Side-chain changes in an antibody Fv against a bacterial DUF1653 protein

The target is a bacterial DUF1653 domain-containing protein, or possibly one domain of it, and the binder is a 237-residue antibody Fv. Residues marked HC or LC belong to its heavy or light variable domain, numbered sequentially along each chain rather than by an antibody scheme. All structures and binding outcomes here are predictions, with no affinity measurements behind them.

Target sequence: MNEEARVTLTLSKKAQMLRPGIYEHYKGKRYKVIGVVRHSETLEELVHYQALYGEYGFWVRPLIMFIENITIDGTSVPRFKYLREK

Starting design: VH: QVQLVQSGGGVVQPRRSLRLSCAASGFTFSSYYMHWVRQAPGKGLEWVAVITAVFGYAYYADSVKGRFTVSRDNSKNTLYLQMNSLRAEDTSVYYCARLLVVRRRGGLPAFGLDTWGQGTLVTVSS VL: QPVLTQPPSASGSPGQRVTISCSGSSSNINILGINWYQQLPGTAPKLLIYSNNKRASGVPDRFSGSKSGTSASLAISGLQSEDEAVYYCAAAWAGSVVISVFGGGTKLTVL

Computed backbone of the complex, before any changes:
Amino acid sequence: MNEEARVTLTLSKKAQMLRPGIYEHYKGKRYKVIGVVRHSETLEELVHYQALYGEYGFWVRPLIMFIENITIDGTSVPRFKYLREK
Amino acid sequence: QVQLVQSGGGVVQPRRSLRLSCAASGFTFSSYYMHWVRQAPGKGLEWVAVITAVFGYAYYADSVKGRFTVSRDNSKNTLYLQMNSLRAEDTSVYYCARLLVVRRRGGLPAFGLDTWGQGTLVTVSS
Amino acid sequence: QPVLTQPPSASGSPGQRVTISCSGSSSNINILGINWYQQLPGTAPKLLIYSNNKRASGVPDRFSGSKSGTSASLAISGLQSEDEAVYYCAAAWAGSVVISVFGGGTKLTVL
């Protein structure tokens, strides 16, 4: 076993701060955030979530896009707003 | 032959804008993450930004976030850096570079900037 | 964010062996490996070494890399006048995306 095998890659601080639970997109649709994963080849952090409408499909999206604020009518709001754990 | 050819530099006043281009050839441009790295005169290398391949999302160093925008046009094999609200400290040679991802046995991938453009000087002065 | 420290200068005579060091501020900077870049005067950087000790295509075998703990070294044997350049170590570092974190560079003079 080499020394590199004993060092593990952890998620970024921003990823660790993302709470699993129910979120509301600024357009009103709701999603269940399961957690953050990394793309196996590029290591990009991706939010793993489930739509709570339609087919209830499972999706991923870059963490930076998920947590960013957007501007609506001059007001900065979260793209996805945390609502609750369950 | 893998090649990156840059253009678009120059001398501009503070708070103005400038757009840099980086034309790619000899590889499947749309499959690679592309980076911008800058070097102030007489100084070291500083990572500036990256744009992903499939979805084209960009990530930025804190020093340029909100002022610089990276984009790519895969139909023209060209990478762009839009620089707005330029400051004197943005004066640098700007390089575009291709990210090589190498699979490693029993571990995480390895990464390197394996191809660089020739560099484009941007001078911001009053 | 991690820091890589290099000596600002190094020197050697033709035919000799020179070693350039690179020290990391924490153990997690080395997870994805250390790269070395050569920048000849007036030119773009060129990838020499990736993943600690792998030579990039076309790089002579007199360039070699190694790593121990949070430290890395570039060795140049059979030093030649064309090796006079600035050498940067860099770590691939994984935040939300993989970026390069560069050392300050070492200016190598061939005497």
């Amino acid at each position: 076993m080499n020394e590199e095998a004993r060092v593990t890659l952890t998620l970024s601080k921003k990823a660790q701060m993302l709470r699993p639970g129910i979120y509301e997109h600024y357009k009103g649709k709701r999603y269940k955030v399961i957690g953050v994963v990394r793309h196996s080849e590029t290591l990009e952090e991706l939010v793993h979530y489930q739509a709570l409408y339609g087919e209830y499909g499972f999706w991923v999206r870059p963490l930076i896009m998920f947590i960013e604020n957007i501007t609506i009518d001059g007001t900065s709001v979260p793209r996805f707003k945390y609502l609750r754990e369950k | 032959q893998v090649q990156l050819v840059q253009s678009g530099g120059g001398v501009v006043q503070p708070r103005r804008s400038l757009r840099l281009s980086c034309a790619a050839s000899g590889f499947t441009f749309s499959s690679y993450y592309m980076h911008w790295v800058r070097q102030a005169p007489g100084k070291g290398l500083e990572w500036v930004a990256v744009i992903t391949a499939v979805f084209g999302y960009a990530y930025y160093a804190d020093s340029v976030k909100g002022r610089f925008t990276v984009s790519r046009d895969n139909s023209k094999n060209t990478l762009y850096l839009q620089m707005n609200s330029l400051r004197a400290e943005d004066t640098s040679v700007y390089y575009c570079a291709r990210l090589l991802v190498v699979r490693r046995r029993g571990g995480l991938p390895a990464f390197g900037l394996d191809t660089w453009g020739q560099g484009t000087l941007v001078t911001v002065s009053s | 964010q991690p820091v890589l420290t290099q000596p600002p200068s190094a020197s050697g005579s033709p035919g000799q062996r020179v070693t350039i060091s690179c020290s990391g501020s924490s153990s997690n900077i080395n997870i994805l490996g250390i790269n070395w870049y050569q920048q000849l005067p007036g030119t773009a950087p060129k990838l020499l070494i990736y993943s600690n000790n792998k030579r990039a295509s076309g790089v002579p075998d007199r360039f070699s890399g190694s790593k121990s703990g949070t430290s890395a070294s570039l060795a140049i044997s059979g030093l030649q006048s064309e090796d006079e350049a600035v050498y940067y170590c860099a770590a691939a570092w994984a935040g939300s995306v993989v970026i390069s974190v560069f050392g300050g560079g070492t200016k190598l003079t061939v005497l």

The starting design sits across the target's Arg38 to Glu45 stretch. Target Leu43 is surrounded by HC Pro109 and HC Phe111 from CDR-H3 and by LC Leu32 and LC Val98. HC Tyr33 hydrogen-bonds to target Thr42 and Glu44, and HC Tyr59 also bonds to Glu44. In CDR-L3, the LC Gly95 backbone bonds to target Arg38, and LC Ser96 pairs backbone to backbone with target Glu45.

On one flank, HC Tyr57 and HC Tyr59 lie against target Met65 and Ile64, respectively. On the other, HC Leu108, LC Ile31 and LC Ala94 meet the target's N-terminal loop around Val7 and Leu9. Each variant is compared with the parent, meaning the best design up to that point.

HC Y59R, in CDR-H2, underperforms the parent in silico. The tyrosine hydrogen-bonds to target Glu44 and packs against both Glu44 and Ile64, whereas the arginine keeps only the Ile64 contact and forms no salt bridge. CDR-L3 picks up some packing, but LC Ser96 loses a hydrogen bond to target Glu45. The ring probably places its hydroxyl in a way that a flexible, charged side chain does not reproduce.

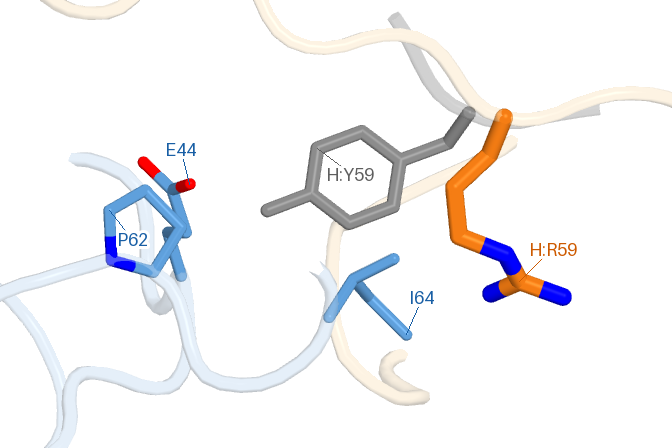
HC Y59R beside target Glu44, Pro62 and Ile64, with the old side chain in gray, the new one in orange and target residues in blue. Here and below, any dashes link polar atoms that lie close in one sampled model; the text counts only contacts that most of the models share.

LC V98F, in CDR-L3, underperforms by a wide margin in silico. The valine rests against target Leu43, and with phenylalanine in its place the complex has no reliable predicted arrangement. There are no new contacts to interpret, but a plausible reading is that the ring is too large for the space beside Leu43.

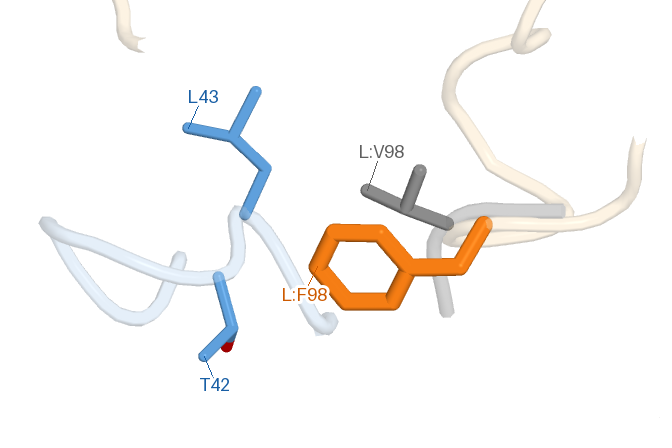
LC V98F with target Thr42 and Leu43.

With LC V98L, the variant again falls far below the parent in silico. Valine's contact with target Leu43 gives way to a complex that cannot be placed with confidence. Leucine is also aliphatic and only one carbon larger, so hydrophobicity alone is not enough. The site seems to need valine's short, beta-branched shape.

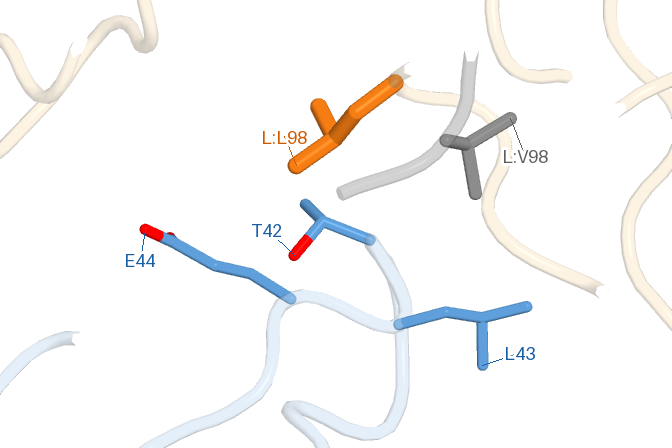
LC V98L laid onto the parent's pose, with target Thr42, Leu43 and Glu44.

LC G95E performs on a par with the parent in silico. This CDR-L3 position bonds to target Arg38 through its backbone, which glutamate does just as glycine did. The new carboxylate finds no steady partner, and added packing between LC Ser96 and target Ile64 brings no clear benefit. The glycine stays.

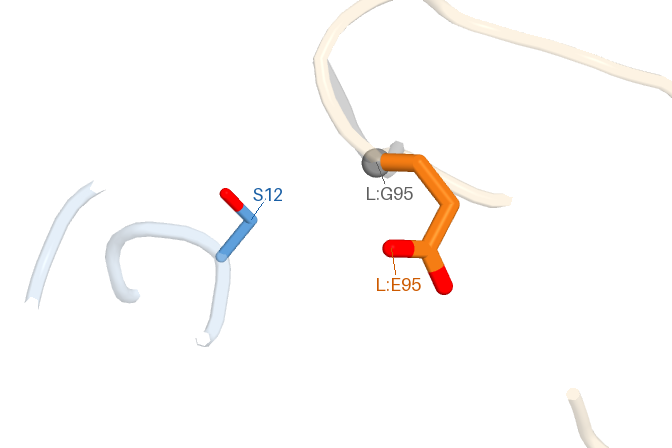
LC G95E near target Ser12.

LC N52T, in CDR-L2, leaves performance essentially unchanged in silico. The asparagine's hydrogen bond to target Glu4 disappears, and the shorter threonine makes no lasting contact. Meanwhile, the LC Ala94 backbone gains a bond to target Arg38. Either the two effects offset each other or the Glu4 bond is worth little, and the change is not kept.

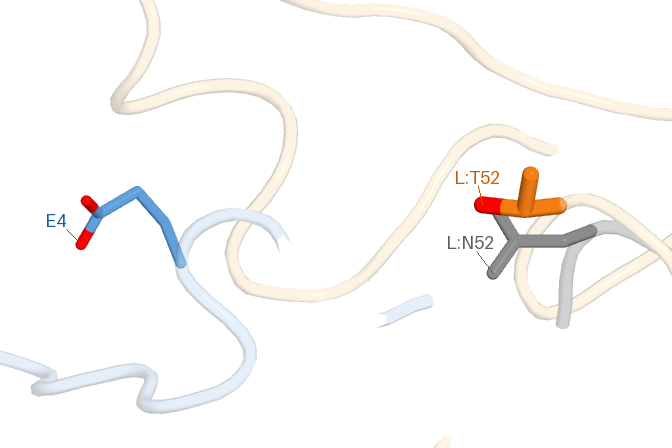
LC N52T near target Glu4.

The CDR-L1 change LC I34V neither outperforms nor underperforms in silico. Neither side chain has a persistent contact with the target, so removing one carbon takes nothing directly from the interface. The bond from LC Ala94 to target Arg38 appears here too, again without an overall gain, and the parent stands.

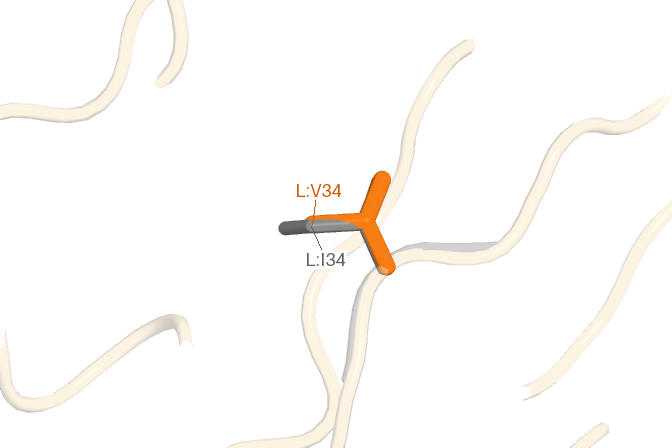
LC I34V, with no target residue close enough to be drawn.

HC P109Y, in CDR-H3, underperforms heavily in silico. Proline fits against target Glu41 and Leu43, while the tyrosine variant yields no trustworthy docked structure. A large aromatic ring may crowd this part of the interface. Proline's restraint on the backbone is lost as well, and this variant alone cannot separate the two effects.

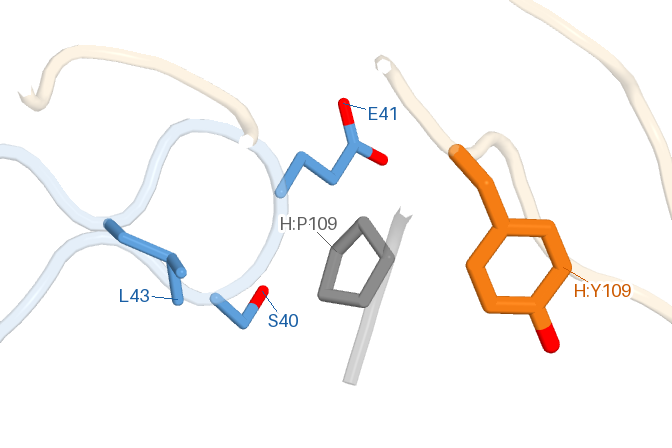
HC P109Y laid onto the parent's pose, with target Ser40, Glu41 and Leu43.

HC L108P, one position earlier in CDR-H3, outperforms the parent in silico. Leucine touches only target Leu9, but proline nestles against Val7, Leu9 and Leu43. CDR-L1 also engages the N-terminal loop: LC Ile29 packs against target Thr10, and LC Asn30 meets Leu9 and makes a backbone-to-backbone hydrogen bond with Thr8. LC Ala94 gives up its Leu9 contact. The compact ring probably stiffens CDR-H3 and lets the target loop settle against both chains. This variant becomes the parent.

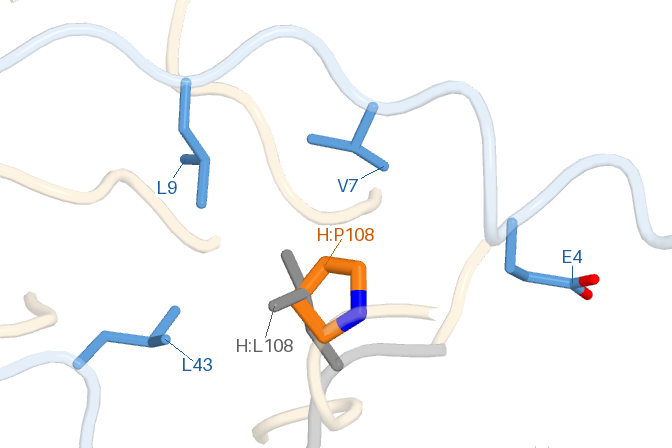
HC L108P among target Glu4, Val7, Leu9 and Leu43.

On this background, HC P109N comes out level with the parent in silico. Proline's packing against target Glu41 is exchanged for hydrogen bonds to that residue's backbone and side chain. HC Pro108 loses target Leu43, and LC Asn30 loses its backbone bond to target Thr8, which may cancel the gain. Proline is retained, although it is not essential here. That points to bulk as the likelier problem with tyrosine, bearing in mind that the parents differ.

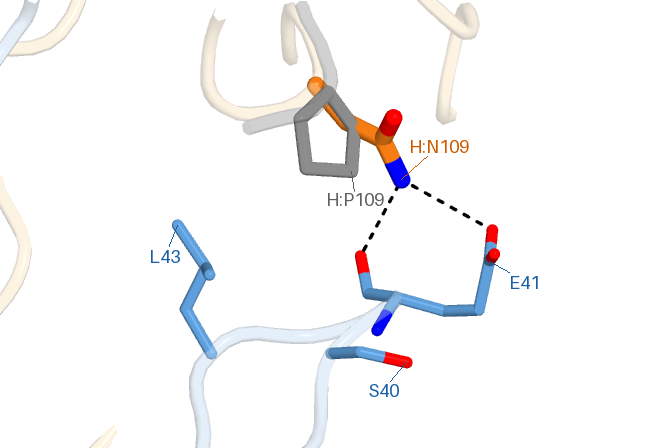
HC P109N with target Ser40, Glu41 and Leu43.

HC V101K, also in CDR-H3, yields a variant that outperforms the parent in silico. Valine only grazes target Glu41. Lysine is long enough to lie against the glutamate and form a salt bridge with it, with no contacts lost elsewhere. Reach and complementary charge together are the likely explanation, and the lysine is carried forward alongside HC Pro108.

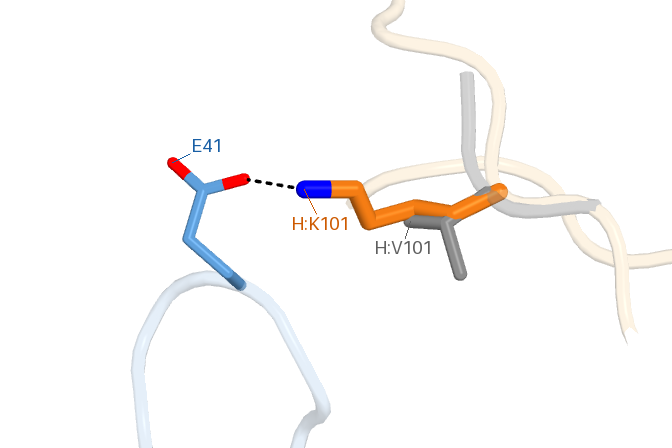
HC V101K beside target Glu41.

LC I31V makes no appreciable difference in silico. In the current parent this CDR-L1 isoleucine merely brushes target Val7, and valine does the same. Contacts appear between HC Phe55 and target Pro62 and between HC Pro109 and target Leu43, but they do not lift the variant, and the isoleucine remains.

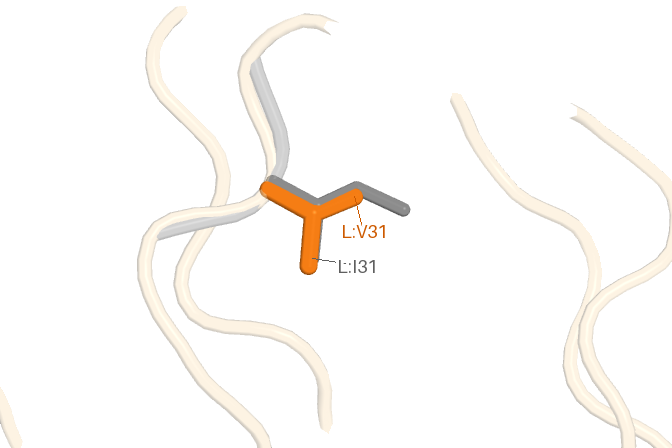
LC I31V, which has no target residue near enough to show.

LC V98F, now made in the parent carrying HC Pro108 and HC Lys101, underperforms severely in silico. As before, replacing the valine that lies against target Leu43 leaves no dependable model of the complex. The gains in CDR-H3 do not rescue it, which supports the idea of a tight local size limit.

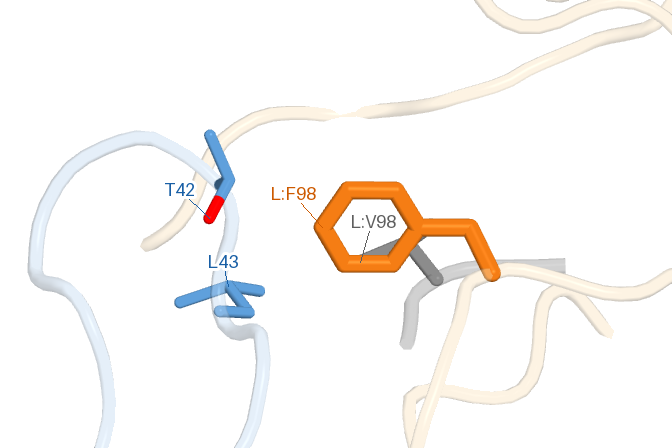
LC V98F in the updated parent, with target Thr42 and Leu43.

For HC R104W, the result is a variant that underperforms in silico. This CDR-H3 arginine has only glancing contact with target Glu4 and Val7, yet tryptophan establishes no stable contact at all, and HC Pro108 loses target Leu43. Removing a positive charge near acidic Glu4 may contribute, as may a disturbance of the loop. The arginine is kept.

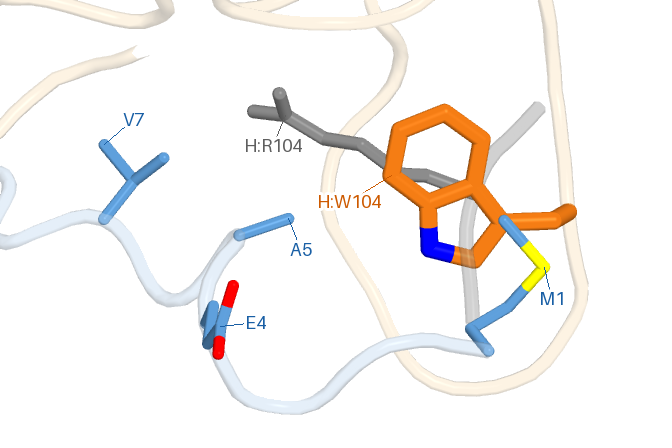
HC R104W near target Met1, Glu4, Ala5 and Val7.

LC I29D roughly matches the parent in silico. Isoleucine packs against target Thr10, whereas aspartate only skims Thr8 and Thr10. Its CDR-L1 neighbor LC Asn30 gains a hydrogen bond to Thr10, perhaps making up for the lost packing. This edge of the interface seems to tolerate either chemistry, and the change is not adopted.

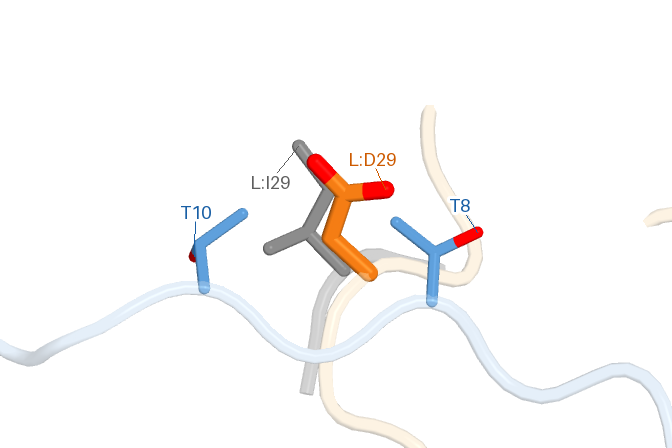
LC I29D beside target Thr8 and Thr10.

HC T52R, in CDR-H2, also ties with the parent in silico. Threonine hardly reaches target Glu44, while arginine packs against it and forms a salt bridge. HC Tyr57 gains a bond to the target Met65 backbone, and LC Ser96 meets target Ile64. The contacts do not explain the lack of benefit, though burying a charge beside an already hydrogen-bonded glutamate could carry a cost. The threonine stays.

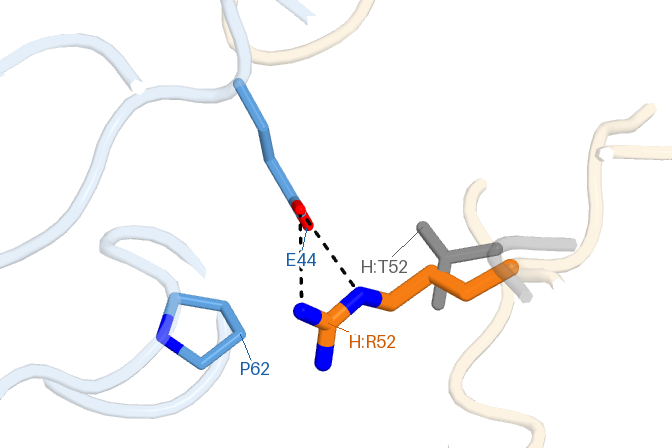
HC T52R with target Glu44 and Pro62.

HC Y57S outperforms the parent in silico. In the parent, this CDR-H2 tyrosine lies against target Pro62 and Met65. Serine preserves both contacts and adds a hydrogen bond to target Glu44, while nearby HC Phe55 gains packing against target Leu46 and Pro62. Removing the ring probably allows the loop to sit closer, with a small hydroxyl placed to reach the glutamate. The change is kept.

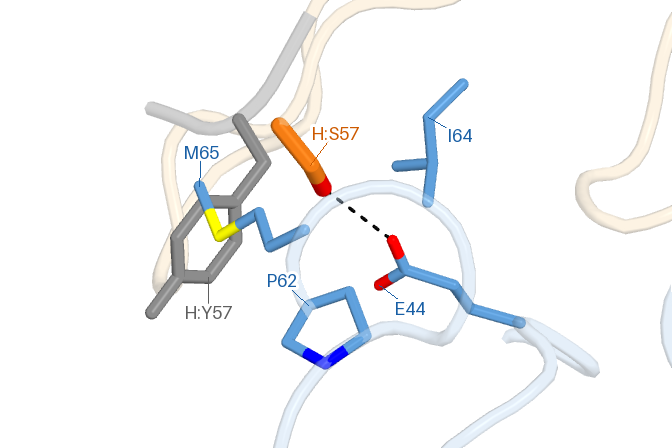
HC Y57S among target Glu44, Pro62, Ile64 and Met65.

The best design overall carries HC Y57S + V101K + L108P and the original light chain. It far outperforms the starting design in silico, and its interface is modeled with confidence.

Final design: VH: QVQLVQSGGGVVQPRRSLRLSCAASGFTFSSYYMHWVRQAPGKGLEWVAVITAVFGSAYYADSVKGRFTVSRDNSKNTLYLQMNSLRAEDTSVYYCARLLKVRRRGGPPAFGLDTWGQGTLVTVSS VL: QPVLTQPPSASGSPGQRVTISCSGSSSNINILGINWYQQLPGTAPKLLIYSNNKRASGVPDRFSGSKSGTSASLAISGLQSEDEAVYYCAAAWAGSVVISVFGGGTKLTVL

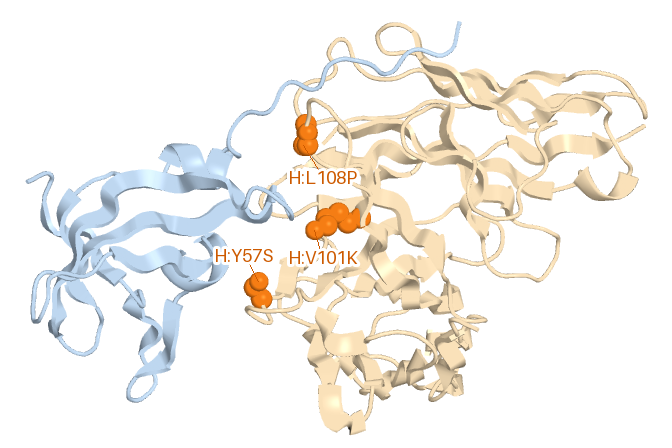
The whole final complex, with the target in pale blue, the binder in pale orange and the side chains changed from the start as orange spheres.

The predictions favor a close hydrophobic fit around target Leu43, supplied by HC Pro108, HC Phe111, LC Leu32 and LC Val98. LC position 98 is best left as valine, since even leucine is predicted to disrupt the complex. HC position 108 favors proline, which also reaches target Val7. HC position 109 accepts proline or asparagine, but tyrosine should be avoided.

The target's glutamates call for different partners. Glu41 favors a long, positive side chain at HC position 101, and in the final model HC Arg103 also pairs with it. Glu4 forms a salt bridge with HC Arg104, where tryptophan is disfavored. Glu44 is best served by hydroxyls, from HC Tyr33, HC Ser57 and HC Tyr59. Arginine near it adds nothing at HC position 52 and lowers predicted binding at HC position 59.

Around this core, the models favor a small residue at HC position 57, with HC Phe55 against target Leu46 and Pro62. They also retain backbone bonds from CDR-L3 to target Arg38 and Glu45, and from LC Asn30 to the N-terminal loop. The changes tried at LC positions 29, 31, 34, 52 and 95 matter little. The predicted gains come from compact residues that appear to let the loops settle onto the target, and from a positive charge placed within reach of Glu41.